# Mutational analysis of a nanobody against a CVNH domain protein

The target was a CVNH domain protein from *Ceratobasidium* sp. AG-Ba, and the sequence used may be one domain of it. The binder was a nanobody of 121 residues. Both chains were numbered sequentially.

Target sequence: MSFSQTSKDIQLHDGKTLSAHCEVAGGGNFVPSRLDLDTCLGNIDGHFRWGEKNFSQSARSVKLQGVELKGDLHSADGKEWKHATVDLDQHIANIDGQLKYKK

Starting binder sequence: QVQLVESGGGLVQAGGSLRLSCAASGFTFSDVPMYWYRQAPGKEREWVAAIYTSGSNTRYADSVKGRFTISRDNAKNTVYLQMNSLKPEDTAVYYCNVRRFPRGTPDKQYWGQGTQVTVSA

The modelled site combined target strand residues (Asn43, Ile44, Arg49, His74, Trp81), a short helical stretch (Gln57, Ser58) and loops around Asp45, Glu52 to Asn54 and Ser75 to Gly78. It therefore offered both charged groups and nonpolar surface. In the starting pose, CDR2 of the binder lay over Asn43 to Glu52, CDR3 reached His74 and Trp81, and CDR1 and the framework met Asn54 and the Ala76 loop.

Structures and outcomes alike were computed: each verdict rested on a structure prediction model's scoring of the interface, not on an assay. Whether any of these designs binds in reality is unknown. Each candidate was compared with the running best, which changed only when a candidate was predicted to surpass it.

## 1. T53P

In the T53P candidate, recognition of the target was predicted to be much better, and the mutation was carried forward. Thr53, in CDR2 of the binder, had hydrogen-bonded to target Glu52. Pro53 gave up that bond and made only slight contact with Glu52 and Lys53. Nearby, binder Tyr52 gained packing against Glu52. Proline's nonpolar side chain may have suited this spot better than a polar one, although the contacts alone did not account for so large a gain.

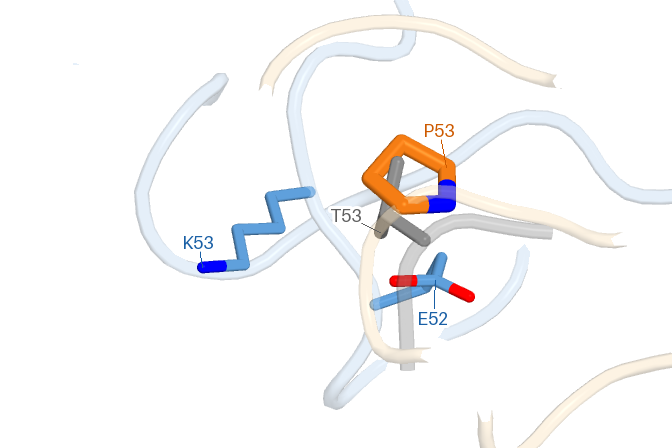
Close-up of T53P beside target residues Glu52 and Lys53, with the old side chain in gray, the new one in orange and the target in blue. Here and below, any dashes link polar atoms that lie close in one sampled model; the description keeps to bonds found in a majority of the models.

## 2. R99P

The outcome of R99P for engagement of the target was predicted to be a large loss, so Arg99 was kept. This CDR3 residue had rested against target His74 and hydrogen-bonded to it, while its side chain also bonded to the backbone of Ser75 and Ala76. With Pro99, the model no longer placed the binder with confidence. The likely reason is that proline's side chain is short and uncharged and cannot form hydrogen bonds.

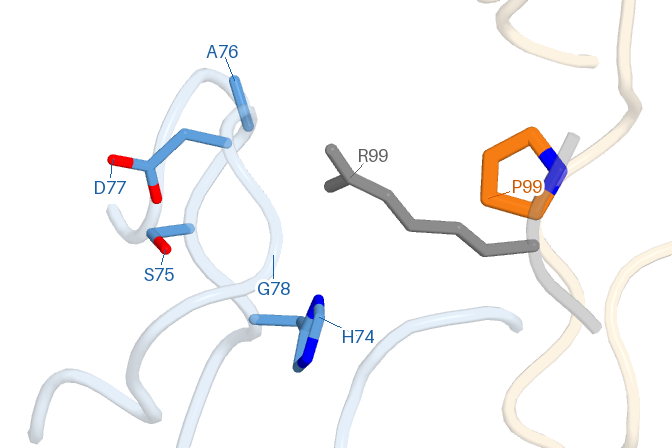
Close-up of R99P, with target residues His74, Ser75, Ala76, Asp77 and Gly78.

## 3. S54Y

The S54Y variant was predicted to be a much weaker binder than the running best, which stayed unchanged. Ser54, in CDR2, had hydrogen-bonded to target Glu52 through both its backbone and its side chain. No reliable pose was obtained with Tyr54. Tyrosine is far larger than serine, and its bulk was probably hard to fit so close to the target.

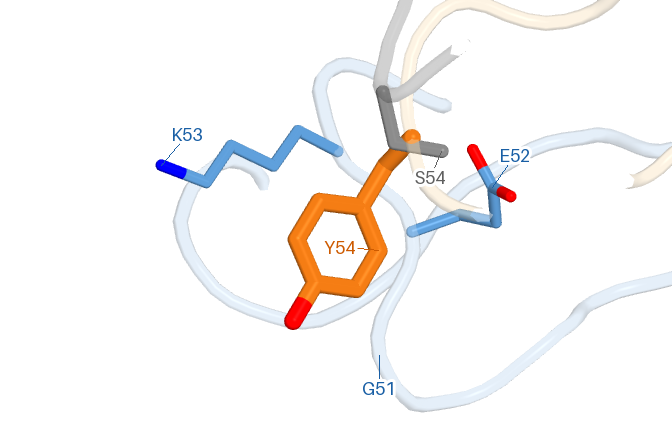
Close-up of S54Y, with target residues Gly51, Glu52 and Lys53.

## 4. V32Y + P33A + R103G

In the V32Y + P33A + R103G candidate, recognition of the target was predicted to be better, and all three mutations were carried forward. In CDR1, Val32 had only grazed target Gln57, whereas Tyr32 packed against it. Position 33 made no steady contact before or after. In CDR3, Arg103 lost its contacts with target Asp14, and Gly103 only brushed Ser56 and Ala59. Elsewhere, binder Asp31 formed a salt bridge with target Lys53, while Arg99 lost its hydrogen bond to the His74 side chain. The gain could not be assigned to any one of the three mutations.

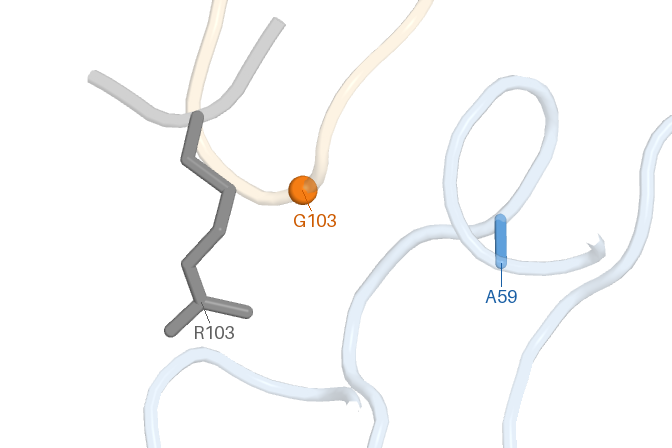
Close-up of R103G near target residue Ala59, with the old binder laid onto the new pose.

## 5. P53D

The outcome of P53D for engagement of the target was predicted to be a loss, and Pro53 was retained. Pro53 had by now packed against target Lys53. Asp53 instead hydrogen-bonded to Asn54. Binder Arg59 gained a salt bridge with target Asp45, but the bridge between binder Asp31 and target Lys53 disappeared, as did the backbone hydrogen bond from Ser54 to Glu52. A plausible reason is that a charged side chain was a poor substitute for proline's nonpolar surface here.

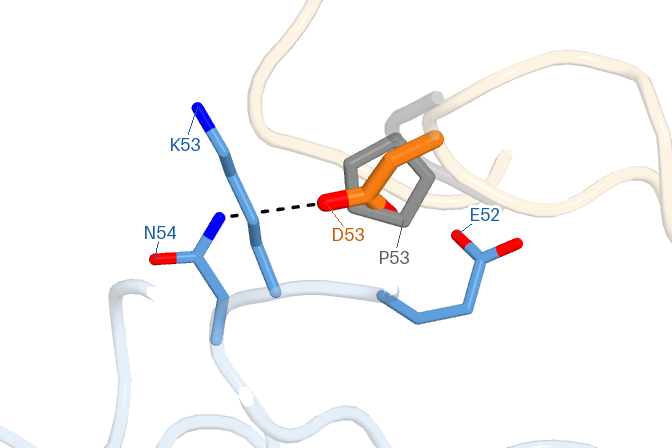
Close-up of P53D, with target residues Glu52, Lys53 and Asn54.

## 6. D31W + Y35I + N57D

The D31W + Y35I + N57D variant was predicted to be a weaker binder than the running best, and none of its mutations was kept. In CDR1, Trp31 exchanged the salt bridge with target Lys53 for broad packing over Asp38, Thr39, Lys53 and Asn54, and Ile35 lost the contact that Tyr35 had made with Ala76. In CDR2, Asp57 still packed on Ile44 and formed a salt bridge with Arg49, but it also brought a negative charge close to Glu52. That repulsion may have contributed, though the three effects were not separated.

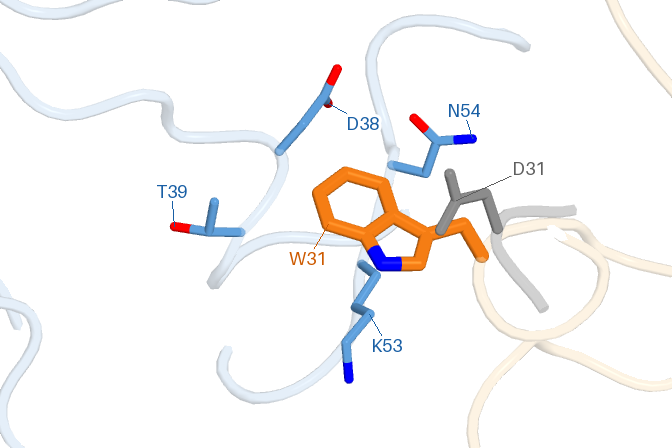
Close-up of D31W, with target residues Asp38, Thr39, Lys53 and Asn54.

## 7. Y32E

In the Y32E candidate, recognition of the target was predicted to be intact, with no gain to justify replacing the running best. Tyr32 had packed on target Gln57, which Glu32 barely reached. Binder Tyr37, in the framework, also lost its hydrogen bond to the backbone of Asp77. The packing of Tyr32 on Gln57 therefore probably contributed little to predicted binding.

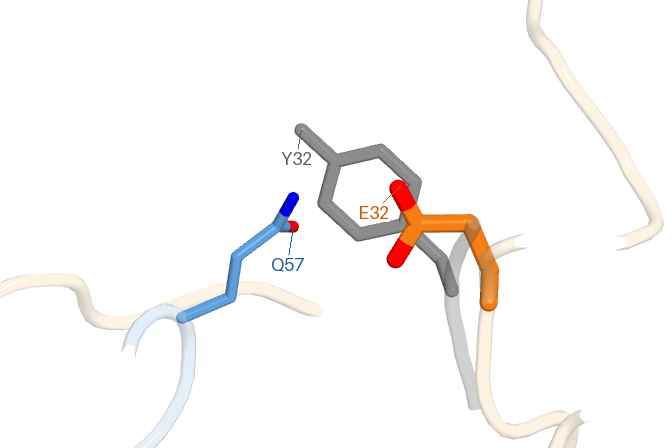
Close-up of Y32E, with target residue Gln57.

## 8. Y52N + P53Y + N57Q

The outcome of Y52N + P53Y + N57Q for engagement of the target was predicted to be a large loss, and the running best stood. All three positions lie in CDR2. Tyr52 had packed on target Asn43, Ile44 and Glu52 and bonded to the backbone of Asp45; Pro53 had packed on Lys53; Asn57 had packed on Ile44 and bonded to Arg49 and Glu52. None of these contacts could be confirmed in the variant. Asparagine lacks tyrosine's aromatic ring, which may have mattered at position 52, but the mutations were not tested apart.

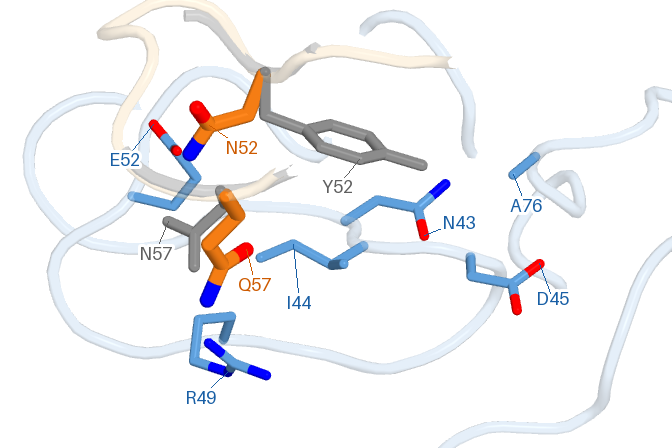
Close-up of Y52N and N57Q, laid onto the earlier design's pose, with target residues Asn43, Ile44, Asp45, Arg49, Glu52 and Ala76.

## 9. Y35L + Y52H + S54R

The Y35L + Y52H + S54R variant was predicted to be a much weaker binder than the running best, which was left as it was. It replaced Tyr35, which had packed on target Ala76, Tyr52, with its contacts from Asn43 to Glu52, and Ser54, which had bonded to Glu52. No dependable pose emerged. Arginine is much bulkier than serine and may have crowded position 54, but the loss could not be divided among the mutations.

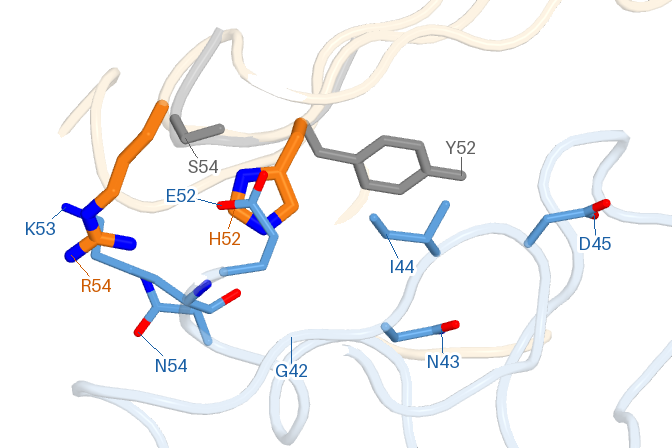
Close-up of Y52H and S54R, laid onto the earlier design's pose, with target residues Gly42, Asn43, Ile44, Asp45, Glu52, Lys53 and Asn54.

## 10. D31S

In the D31S candidate, recognition of the target was predicted to be intact, and Asp31 stayed in the running best. Ser31, in CDR1, kept the backbone hydrogen bond to target Asn54 but, being uncharged, could not maintain the salt bridge with Lys53. Binder Pro53 also lost its packing on Lys53. The salt bridge therefore appeared to add little to predicted binding.

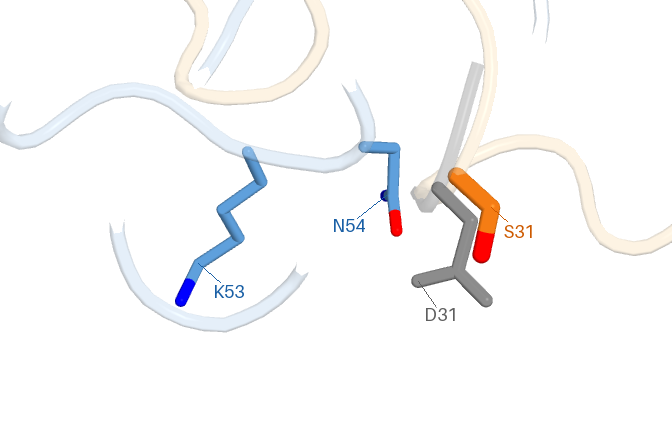
Close-up of D31S, with target residues Lys53 and Asn54.

## 11. Y52W

The outcome of Y52W for engagement of the target was predicted to be a large loss, so Tyr52 was kept. Trp52 still packed on target Asn43, Ile44 and Glu52, and added Ala76. Its side chain bonded to the backbone of Asn43, whereas that of Tyr52 had bonded to the backbone of Asp45. Tryptophan's greater size may have been unfavorable, but the contacts did not explain the scale of the loss.

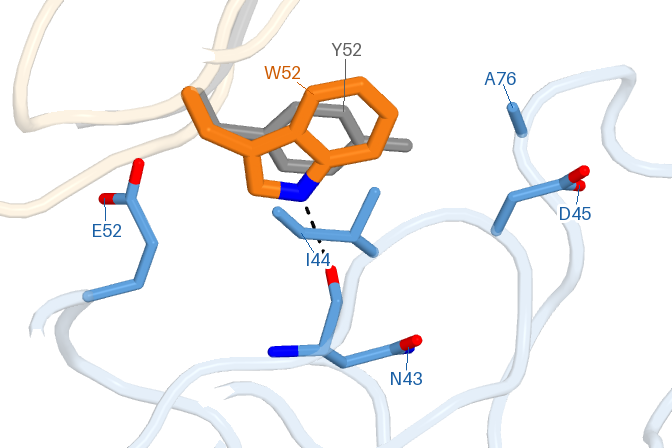
Close-up of Y52W, with target residues Asn43, Ile44, Asp45, Glu52 and Ala76.

## 12. R100K

The R100K variant was predicted to be no different from the running best in binding, and Arg100 was retained. This CDR3 residue touched target Gln57 only lightly, and Lys100 did the same. The mutation preserved the positive charge at a position with little contact to lose, which probably explains the neutral result.

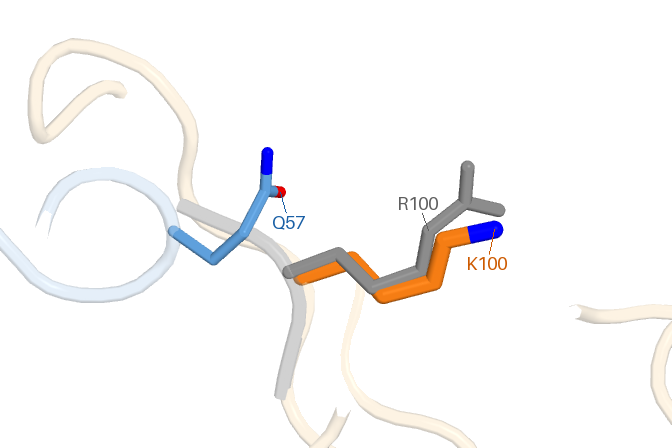
Close-up of R100K, with target residue Gln57.

## 13. P53K

In the P53K candidate, recognition of the target was predicted to be much poorer, and Pro53 remained in place. Pro53 had packed on target Lys53, and its replacement by lysine left no trustworthy pose. The new positive charge would have lain near that of the target's own Lys53, so repulsion is a reasonable inference.

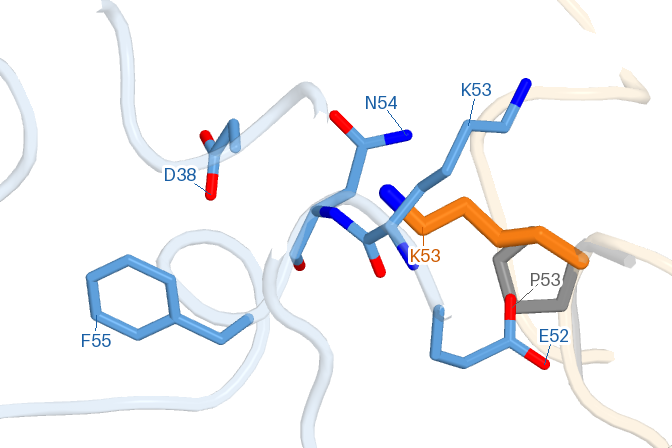
Close-up of P53K, laid onto the earlier design's pose, with target residues Asp38, Glu52, Lys53, Asn54 and Phe55.

## 14. Y52M

The outcome of Y52M for engagement of the target was predicted to be a large loss, and the running best was unchanged. Tyr52 had combined packing on target Asn43, Ile44 and Glu52 with a hydrogen bond to the backbone of Asp45. The model could not settle on a pose with Met52. Methionine is nonpolar but has neither an aromatic ring nor a hydroxyl group, which may explain the loss.

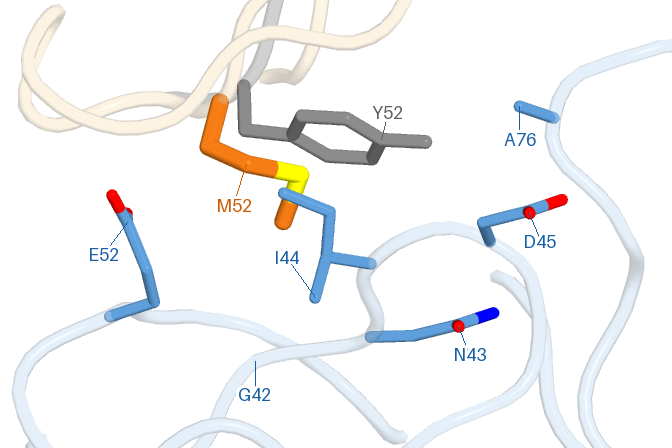
Close-up of Y52M, with target residues Gly42, Asn43, Ile44, Asp45, Glu52 and Ala76.

## 15. Y32F + S54P + F101L

The Y32F + S54P + F101L variant was predicted to be a much weaker binder than the running best, and it was set aside. Tyr32 had packed on target Gln57, and Ser54 had bonded to Glu52. Phe101, in CDR3, had packed on Ser58, His74 and Trp81 and paired with Gln57 backbone to backbone. No firm pose survived. Leucine's lack of an aromatic ring may have weakened the contact with His74 and Trp81, but the mutations were not separated.

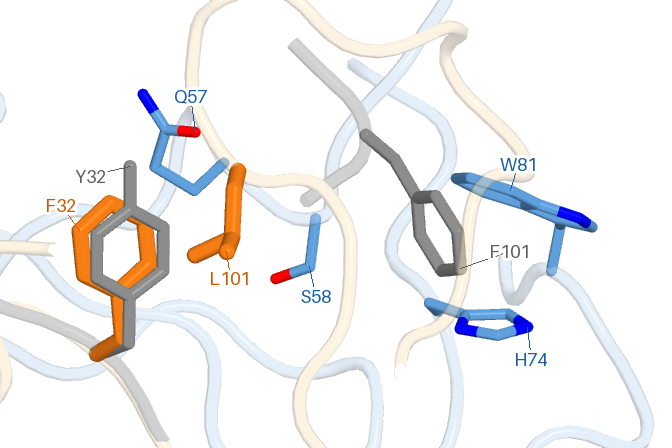
Close-up of F101L and Y32F, laid onto the earlier design's pose, with target residues Gln57, Ser58, His74 and Trp81.

## 16. D107P

In the D107P candidate, recognition of the target was predicted to be better, and the mutation was carried forward. Asp107, in CDR3, had made no steady contact, and Pro107 only brushed target His74. Around it, binder Thr105 gained packing on Trp81 and Phe101 on Gln57, although Phe101 lost its backbone hydrogen bond to Gln57. Removing a charge that had no partner on the target may have helped, but the direct contacts were too slight to settle the matter.

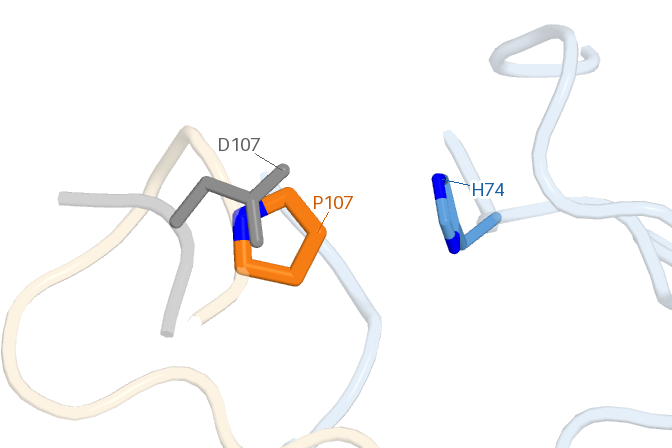
Close-up of D107P, with target residue His74.

## 17. A33P + P53T + K108D

The outcome of A33P + P53T + K108D for engagement of the target was predicted to be a loss, and the running best was kept. Pro33 grazed target Gln57, where Ala33 had made no steady contact, and position 108 made none before or after. Thr53 only lightly touched Glu52 and Lys53, on which Pro53 had packed, and binder Tyr52 lost its packing on Glu52. Loss of proline's nonpolar contact may have contributed, but the three mutations were tested only together.

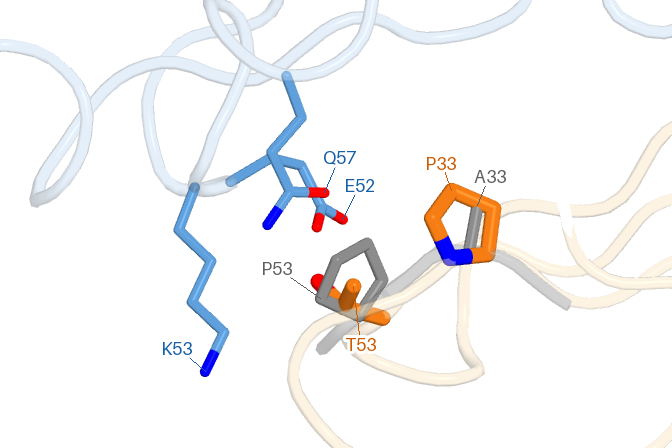
Close-up of P53T and A33P, with target residues Glu52, Lys53 and Gln57.

## The final design

The overall best was the candidate carrying T53P + V32Y + P33A + R103G + D107P, predicted to be a much stronger binder than the starting design.

Final binder sequence: QVQLVESGGGLVQAGGSLRLSCAASGFTFSDYAMYWYRQAPGKEREWVAAIYPSGSNTRYADSVKGRFTISRDNAKNTVYLQMNSLKPEDTAVYYCNVRRFPGGTPPKQYWGQGTQVTVSA

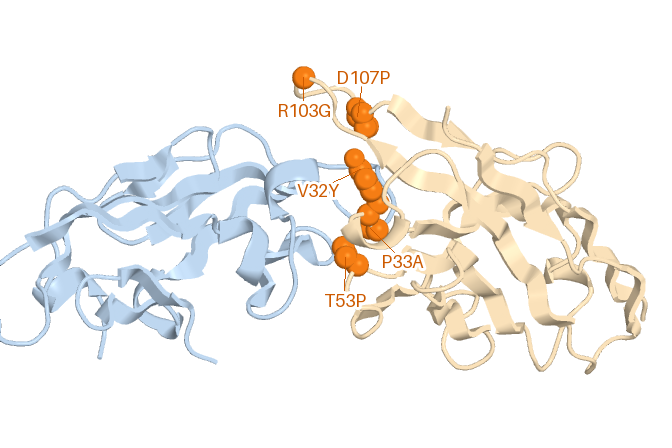
The whole final complex, with the target in pale blue, the binder in pale orange and the side chains that differ from the start shown as orange spheres.

## What this target wants from a binder

The predictions favored a CDR2 built around Tyr52, whose aromatic ring and hydroxyl group served target Asn43, Ile44, Asp45 and Glu52. Tryptophan and methionine each brought large predicted losses alone, as did asparagine and histidine in combinations. Beside it, position 53 favored compact, nonpolar proline; aspartate and lysine were both unfavorable near Glu52 and Lys53. Position 54 favored small serine facing Glu52: tyrosine failed alone, while arginine and proline failed only in combinations.

In CDR3, the predictions favored a long, positively charged, hydrogen-bonding side chain at position 99, facing His74 to Ala76, although only proline was tried instead. An aromatic residue at 101 suited His74 and Trp81, but the evidence against leucine came from a combination. Proline was favored at 107, for reasons that remained uncertain.

Tyr35 and Asn57 were also best left alone, though they were changed only alongside other residues. Positions 31, 32 and 100 tolerated serine, glutamate and lysine respectively, so the predictions gave little reason to concentrate on them. What they advised against most clearly was charge at position 53, bulk at position 54 and any replacement of Tyr52.